User: The surface this minibinder is modelled to cover is a short strand and its neighbouring loops near the N-terminus of a PaaI family thioesterase from Sphingomonadales.

Target: MPALLVTDGPFTGWKSWHARPEGRFVDGLGNIYYRDDPAGRGIETAIETGRQHSNGLGSLHGGFIMAYVDVVAFAAIRHMLDTQAAVTLNASTDFLGAGAVGKVLEGRGHIVRETGKLVWVAGTLTQDGGAHLVAQWHALLRKVPRTPR

Starting binder: SERVKRELEEIIEELEDEYGDNMSEEEREDLERLREFAKDPKEGEINVLMMEKNGRRRAYVVVNVGGKARIYVKENATEESVRKLVREIRRKQ

The predicted pose of the binder on its target:
């Protein structure tokens, strides 16, 4: 699926996956935007957050943060997904600061190592343009044959 | 080229999955125009789809640029905002 080019709002010029079928888990998280990291061989992502992402204390829910880590990990290997699929074997998240509801949650991810079947990725989640560190994370993904449709 | 045809077919499949059997007659016509475009995707030809689901109205603008499918999305789409987007895409061609 080609990426959607965003034409309005604060992420104009970024890409998105908004055309995904209804009912998939990632579509329930909200609109997720991404672009190539201009400083490196990684990915930059963004998601707007609101009350649906909050815990009972007014901060971002830990489960949402972990789910978003998985999204950023897949975004980091986006170029492989044109010809292959992938599944998550492991994801680990260190929660380093409370996330503020109502602010954009910024993701950065990069490939650490790749073999024929495996990809190790790592990155961070931040807010306020990188000034507030919410999480640091790593994941292991397995490349699999693309499922025919 | 074969690349753009494959990419357009993927777009069509994703739109069918997302909007399903609940499409209006107008939405189905938009999708059928995209299917016809995919059979012989001329360079720079612009196809617009106006889709609605769960109260969210989106426009998708699909074009073949250099043998690649480009797809633009406009949230909260109106006829005027889509015409403006189409004019800007044509200006860059």
């Amino acid at each position: 699926m080609p990426a959607l080019l965003v034409t309005d709002g604060p992420f104009t010029g970024w890409k998105s996956w908004h055309a995904r079928p209804e009912g998939r888990f990632v579509d329930g998280l909200g609109n997720i935007y991404y672009r190539d990291d201009p400083a490196g061989r990684g990915i930059e992502t963004a998601i707007e957050t609101g009350r649906q992402h909050s815990n009972g204390l007014g901060s971002l829910h830990g489960g949402f943060i972990m789910a978003y880590v998985d999204v950023v990990a897949f975004a980091a290997i986006r170029h492989m997904l044109d010809t292959q699929a992938a599944v998550t074997l492991n994801a680990s998240t260190d929660f380093l600061g409370a996330g503020a509801v109502g602010k954009v949650l910024e993701g950065r991810g990069h490939i650490v190592r790749e073999t024929g079947k495996l990809v190790w990725v790592a990155g961070t989640l931040t807010q306020d343009g990188g000034a507030h560190l919410v999480a640091q994370w790593h994941a292991l993904l397995r490349k699999v044959p693309r499922t025919p449709r | 080229s074969e690349r753009v045809k494959r990419e357009l077919e993927e777009i069509i499949e994703e739109l069918e999955d997302e909007y399903g059997d609940n499409m209006s007659e107008e939405e189905r016509e938009d999708l059928e125009r995209l299917r016809e475009f995919a059979k012989d995707p001329k360079e720079g030809e612009i196809n617009v789809l106006m889709m609605e689901k769960n109260g969210r109205r989106r426009a998708y603008v699909v074009v073949n640029v250099g043998g690649k499918a480009r797809i633009y999305v406009k949230e909260n789409a109106t006829e005027e905002s889509v015409r403006k987007l189409v004019r800007e895409i044509r200006r860059k061609q």

How are the designs judged?

Reply: Every structure and binding verdict here comes from computation, not from experiment. Each design is compared with the reference, meaning the best design so far. The first reference is the 93-residue starting binder, which has no reliable pose on the target.

User: Then binder Glu7, in helix 1, has no contacts to go on. E7L: keep or toss, binding-wise?

Reply: Toss; predicted binding worsens. This design cannot be placed reliably either, so contacts don't explain the drop.

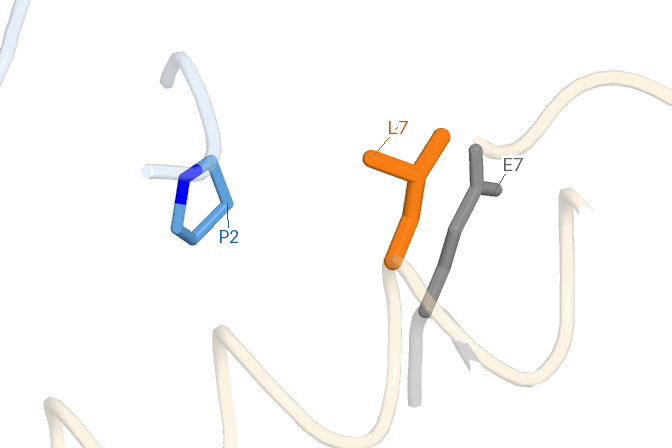
E7L beside target Pro2, with the old side chain gray, the new one orange and the target blue. Dashes in these pictures mark polar contacts in a single prediction; the text counts only contacts that most of the models share.

User: Binder Val73, in strand 3, likewise has no assignable contacts. Does V73F improve binding to the target?

Reply: Yes, predicted binding improves greatly, and this becomes the reference. Phe73 rests against target Leu4, while its backbone hydrogen-bonds to target Leu5 and Thr7, pairing the two strands. The larger hydrophobic side chain probably anchors that pairing.

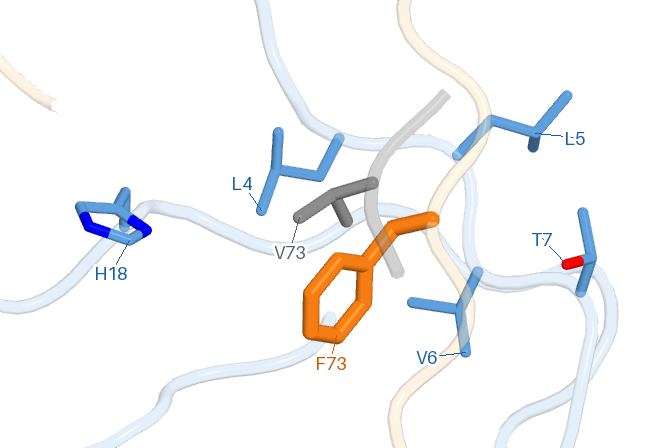
V73F with target Leu4 through Thr7 and His18.

User: In binder helix 1, Ile11 sits against target Met1 and Pro2, and Glu18 against target His18. I'm worried I11L with E18L might wreck binding. Should I be?

Reply: No, the pair is predicted to enhance it, and both enter the reference. Leu11 only grazes target Met1 and Pro2, and Leu18 brushes target Ala19. Binder Glu75 gains a hydrogen bond to target Tyr33, while binder Glu14 loses its salt bridge to target Arg20. These mixed changes don't clearly explain the gain, and neither substitution can be credited alone.

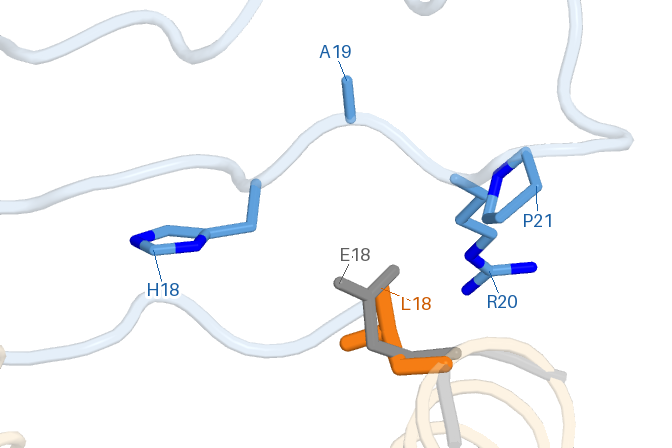
E18L with target His18, Ala19, Arg20 and Pro21.

User: Binder Phe73 now touches target His18 as well as Leu4. Does the F73N variant enhance binding?

Reply: No, it sharply reduces predicted binding, and no dependable pose remains. Small, polar asparagine probably cannot replace the ring's packing.

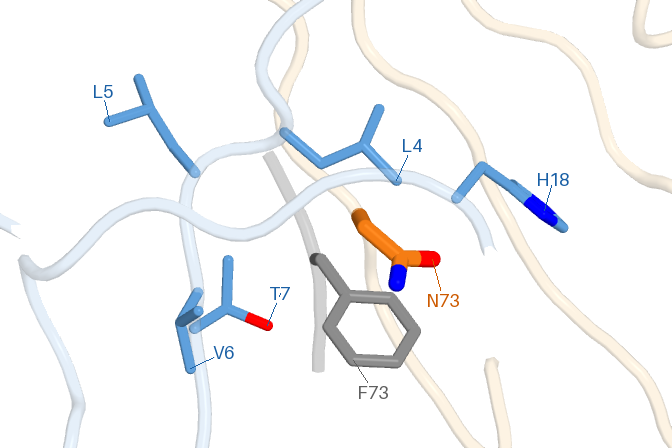
F73N with target Leu4 through Thr7 and His18.

User: I'm deciding whether to order F73I, which replaces the same ring. Does it bind better or worse than the reference?

Reply: Much worse, by prediction. Ile73 keeps the backbone hydrogen bonds and touches target Leu4 and Val6, but misses His18. Binder Tyr60, Lys74 and Glu75 also lose contacts with target Leu4, Asp8 and Tyr33, respectively. With valine and isoleucine both faring poorly, the site seems to need the ring's reach and shape as well as its hydrophobicity.

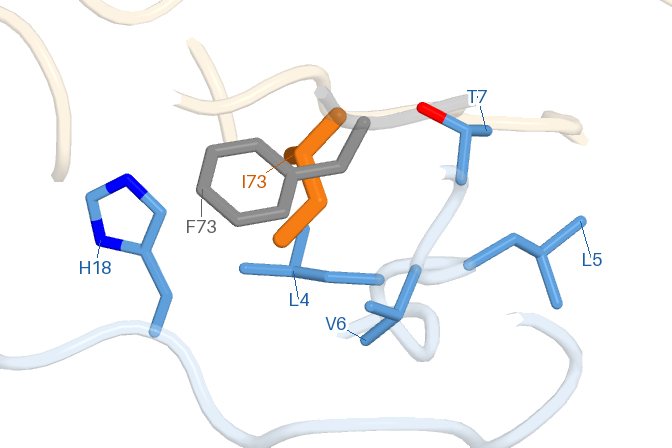
F73I with target Leu4 through Thr7 and His18.

User: Binder Ile71, in strand 3, nestles against target Pro2 and Leu4 and pairs backbones with Leu5. I71F: keep or toss?

Reply: Toss; modelled binding worsens. Phe71 retains those contacts, and binder Glu14 regains its salt bridge to target Arg20, but binder Glu7 and Glu10 come away from target Pro2 and Met1. The bulkier ring may nudge the target's N-terminus off helix 1.

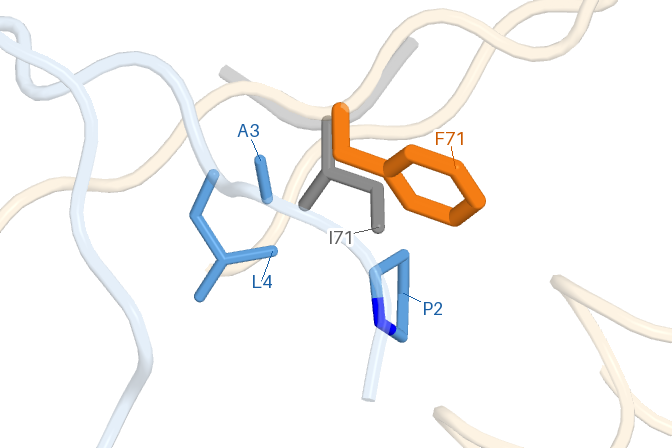
I71F with target Pro2, Ala3 and Leu4.

User: Binder Asp17, in helix 1, lies near the like-charged target Glu22, and binder Tyr60, in strand 2, leans on target Leu4. Does D17R with Y60M improve binding?

Reply: No, it makes predicted binding far worse. Arg17 scarcely reaches target Asp27, and Met60 only skims target Leu4. Thinner packing may outweigh any relief of charge repulsion, or arginine may be unwelcome near target Arg20. The two substitutions' effects cannot be separated.

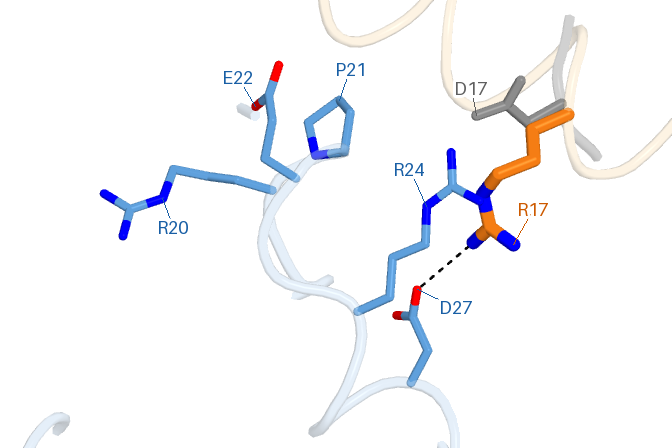
D17R with target Arg20, Pro21, Glu22, Arg24 and Asp27.

User: Binder Ile71 covers target Pro2 and Leu4, and Glu75, in a binder loop, hydrogen-bonds to target Asp8 and Tyr33. Should I worry that I71W with E75Y might wreck binding?

Reply: Yes, binding is predicted to worsen severely, leaving no trustworthy pose. Tryptophan may crowd the paired strands, though this design alone cannot assign the blame.

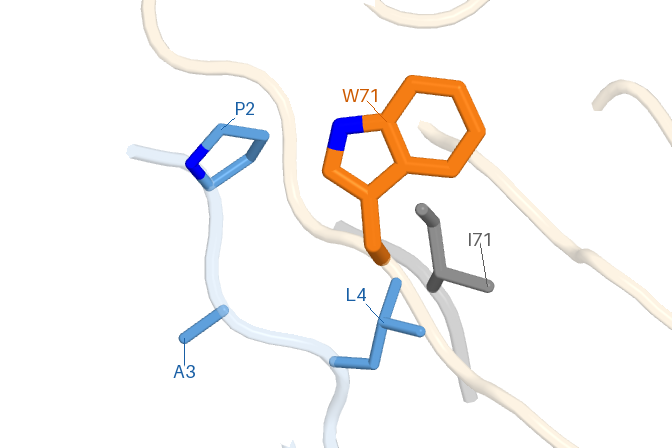
I71W, from the double substitution, with target Pro2, Ala3 and Leu4.

User: Does I71W alone, at that same contact with target Pro2 and Leu4, enhance binding?

Reply: No, it greatly reduces computed binding, and the pose is again uncertain. Tryptophan is therefore enough to do the damage. Isoleucine, phenylalanine and tryptophan fare progressively worse, which suggests limited room.

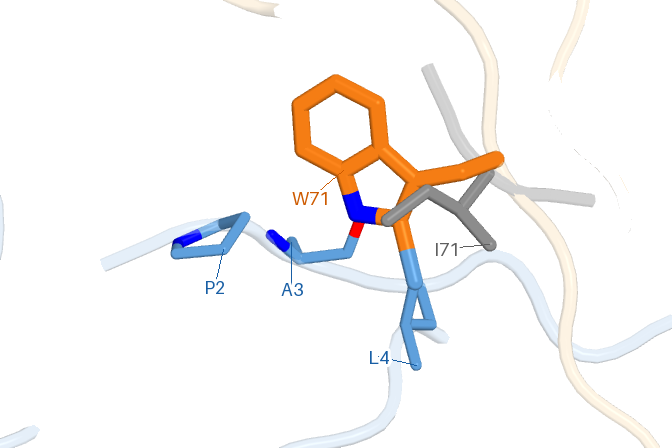
I71W alone with target Pro2, Ala3 and Leu4.

User: Binder Arg70, in strand 3, lies against target Leu5. If I order R70E, should I expect better or worse binding than the reference?

Reply: Neither; it is predicted to be about the same, so Arg70 stays. Glu70 makes no consistent target contact. Tolerance of both a lost contact and a reversed charge suggests this side chain contributes little.

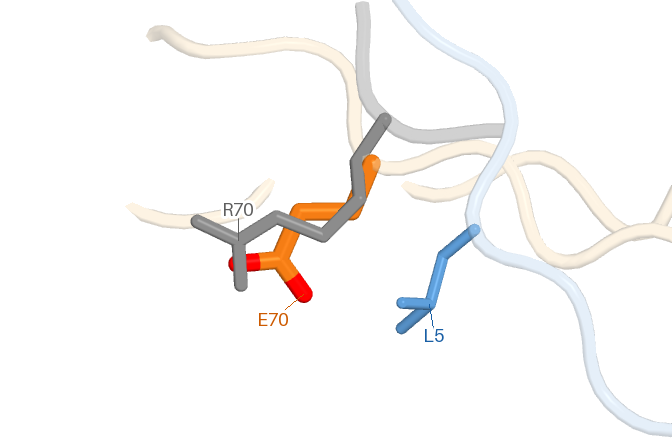
R70E with target Leu5.

User: Back to binder Ile71, against target Pro2 and Leu4. I71K: keep or toss?

Reply: Toss; predicted binding falls steeply, and the binder has no convincing placement. Burying lysine's charge against those nonpolar residues is probably costly.

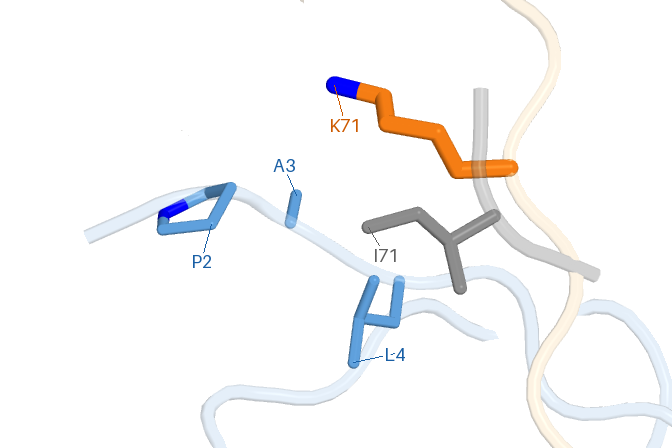
I71K with target Pro2, Ala3 and Leu4.

User: Binder Tyr72, in strand 3, lies across target Leu5 and Thr7. Does Y72Q improve binding?

Reply: No, it makes modelled binding much worse, with no reliable pose. Side chains alternate faces along a strand, so Tyr72 covers the face opposite binder Ile71 and Phe73. Glutamine likely lacks the broad surface to do that.

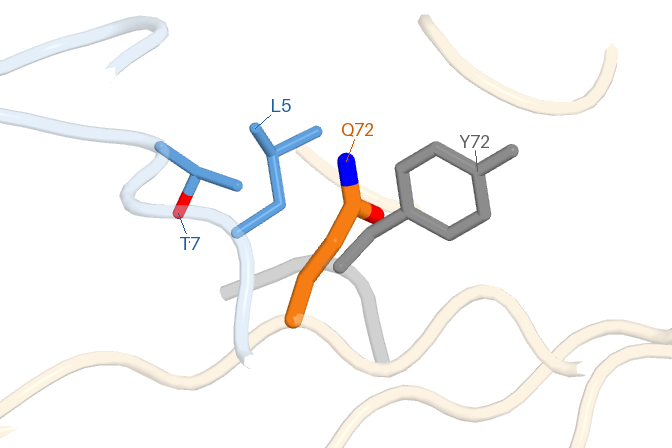
Y72Q with target Leu5 and Thr7.

User: Binder Glu7 touches target Pro2, and binder Leu85, in helix 3, touches target Thr7. I'm worried E7Q with L85F might wreck binding. Should I be?

Reply: Yes, a large loss is predicted, and the pose becomes uncertain. Phenylalanine might crowd target Thr7 or the binder's own core, but neither substitution is tested alone.

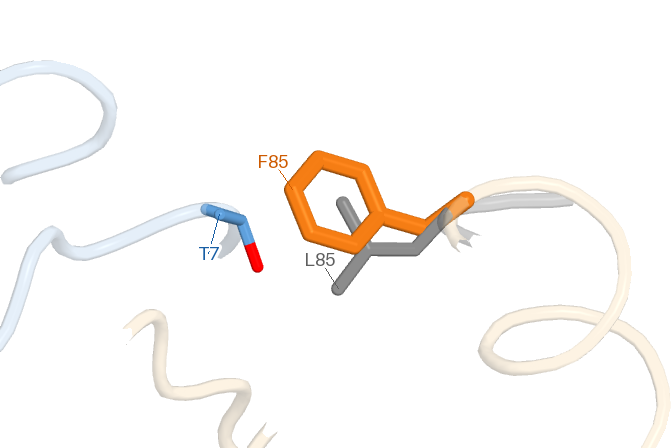
L85F beside target Thr7, with the variant laid onto the earlier design's pose.

User: Binder Glu75 hydrogen-bonds to target Tyr33 and, through its backbone, to target Asp8. Does the E75N variant enhance binding?

Reply: No, predicted binding is essentially unaltered, and Glu75 stays. Asn75 keeps the backbone bond to Asp8 but lacks the bond to Tyr33, which therefore looks dispensable.

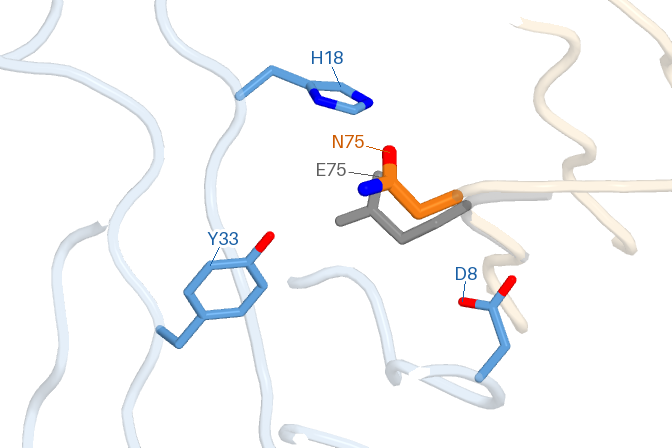
E75N with target Asp8, His18 and Tyr33.

User: Binder Glu7 rests on target Pro2, and binder Leu11 lightly brushes target Met1 and Pro2. I'm considering ordering E7L with L11D. Better or worse than the reference?

Reply: Worse; expected binding drops a long way, with no credible pose. Aspartate favors helices less than leucine does, and its charge may disturb the packing of helix 1. However, E7L also hurts in the starting binder, so L11D cannot take all the blame on this evidence.

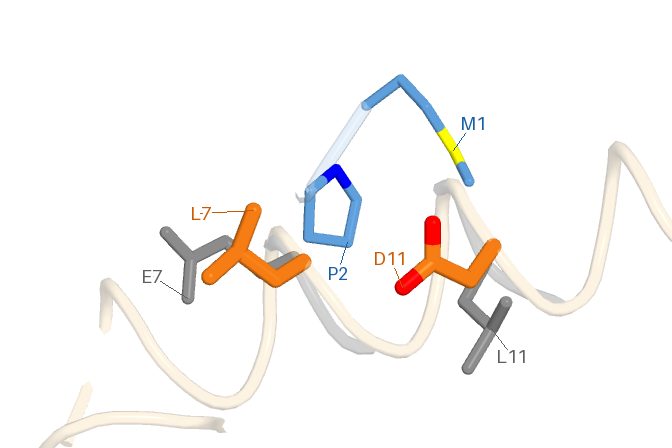
L11D and E7L beside target Met1 and Pro2, with the variant laid onto the earlier design's pose.

User: Binder Glu14, in helix 1, contacts target Met1 and Arg20. E14Y: keep or toss?

Reply: Keep; predicted binding improves greatly, making this the reference. Tyr14 holds both contacts and adds target His18. Its ring probably helps by spanning the target's N-terminus and the nearby loop. The gain comes despite binder Tyr60 leaving target Leu4 and binder Glu75 losing its bond to target Tyr33.

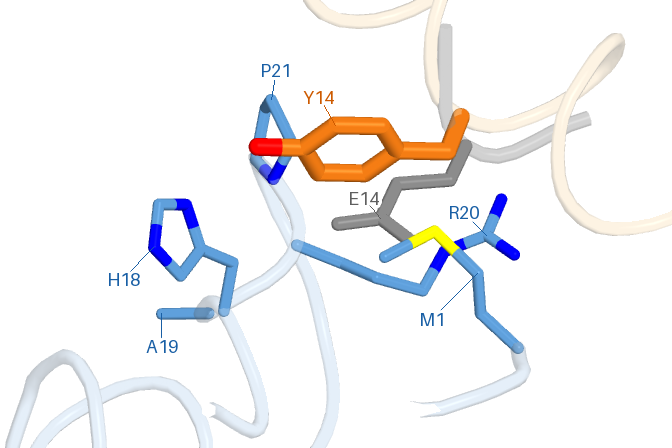
E14Y with target Met1 and His18 through Pro21.

User: Which design is best overall?

Reply: The one carrying I11L, E14Y, E18L and V73F. It has a confidently modelled interface and is predicted to bind far better than the start.

Final binder: SERVKRELEELIEYLEDLYGDNMSEEEREDLERLREFAKDPKEGEINVLMMEKNGRRRAYVVVNVGGKARIYFKENATEESVRKLVREIRRKQ

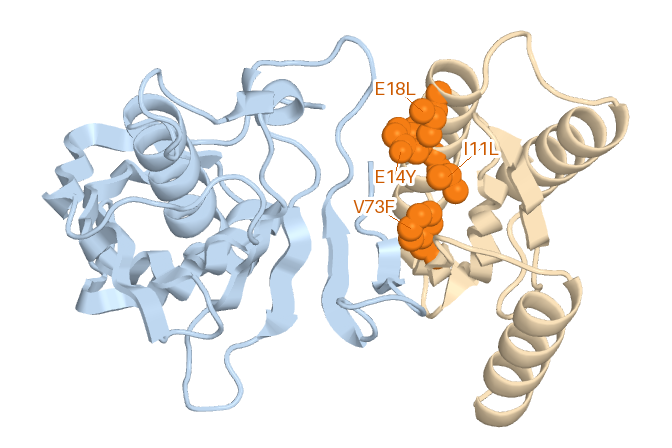
The whole final complex, with the target pale blue, the binder pale orange and side chains that differ from the start as orange spheres.

User: So what does this target want from a binder?

Reply: The predictions favor a binder strand that pairs its backbone with target Leu5 and Thr7 and is covered on both faces. On one face, that means a compact hydrophobic residue at binder position 71, against target Pro2 and Leu4, and an aromatic ring at 73, reaching target Leu4 and His18. On the other, binder Tyr72 covers target Leu5 and Thr7, with binder Leu85 alongside. The backbones of binder Glu75 and Asn76 add hydrogen bonds to target Asp8.

On helix 1, they favor tyrosine at 14, spanning target Met1, His18 and Arg20, and leucines at 11 and 18, judged only as a pair. In the final model, binder Asp17 forms a salt bridge with target Arg20 and joins binder Leu18 against target Pro21, while binder Glu7 and Glu10 hold the target's N-terminus.

Binder positions 70 and 75 each tolerate the polar replacement tried. The predictions argue against bulk or charge at 71, a smaller aliphatic or polar side chain at 73, and trading the ring at 72 for a flexible polar one.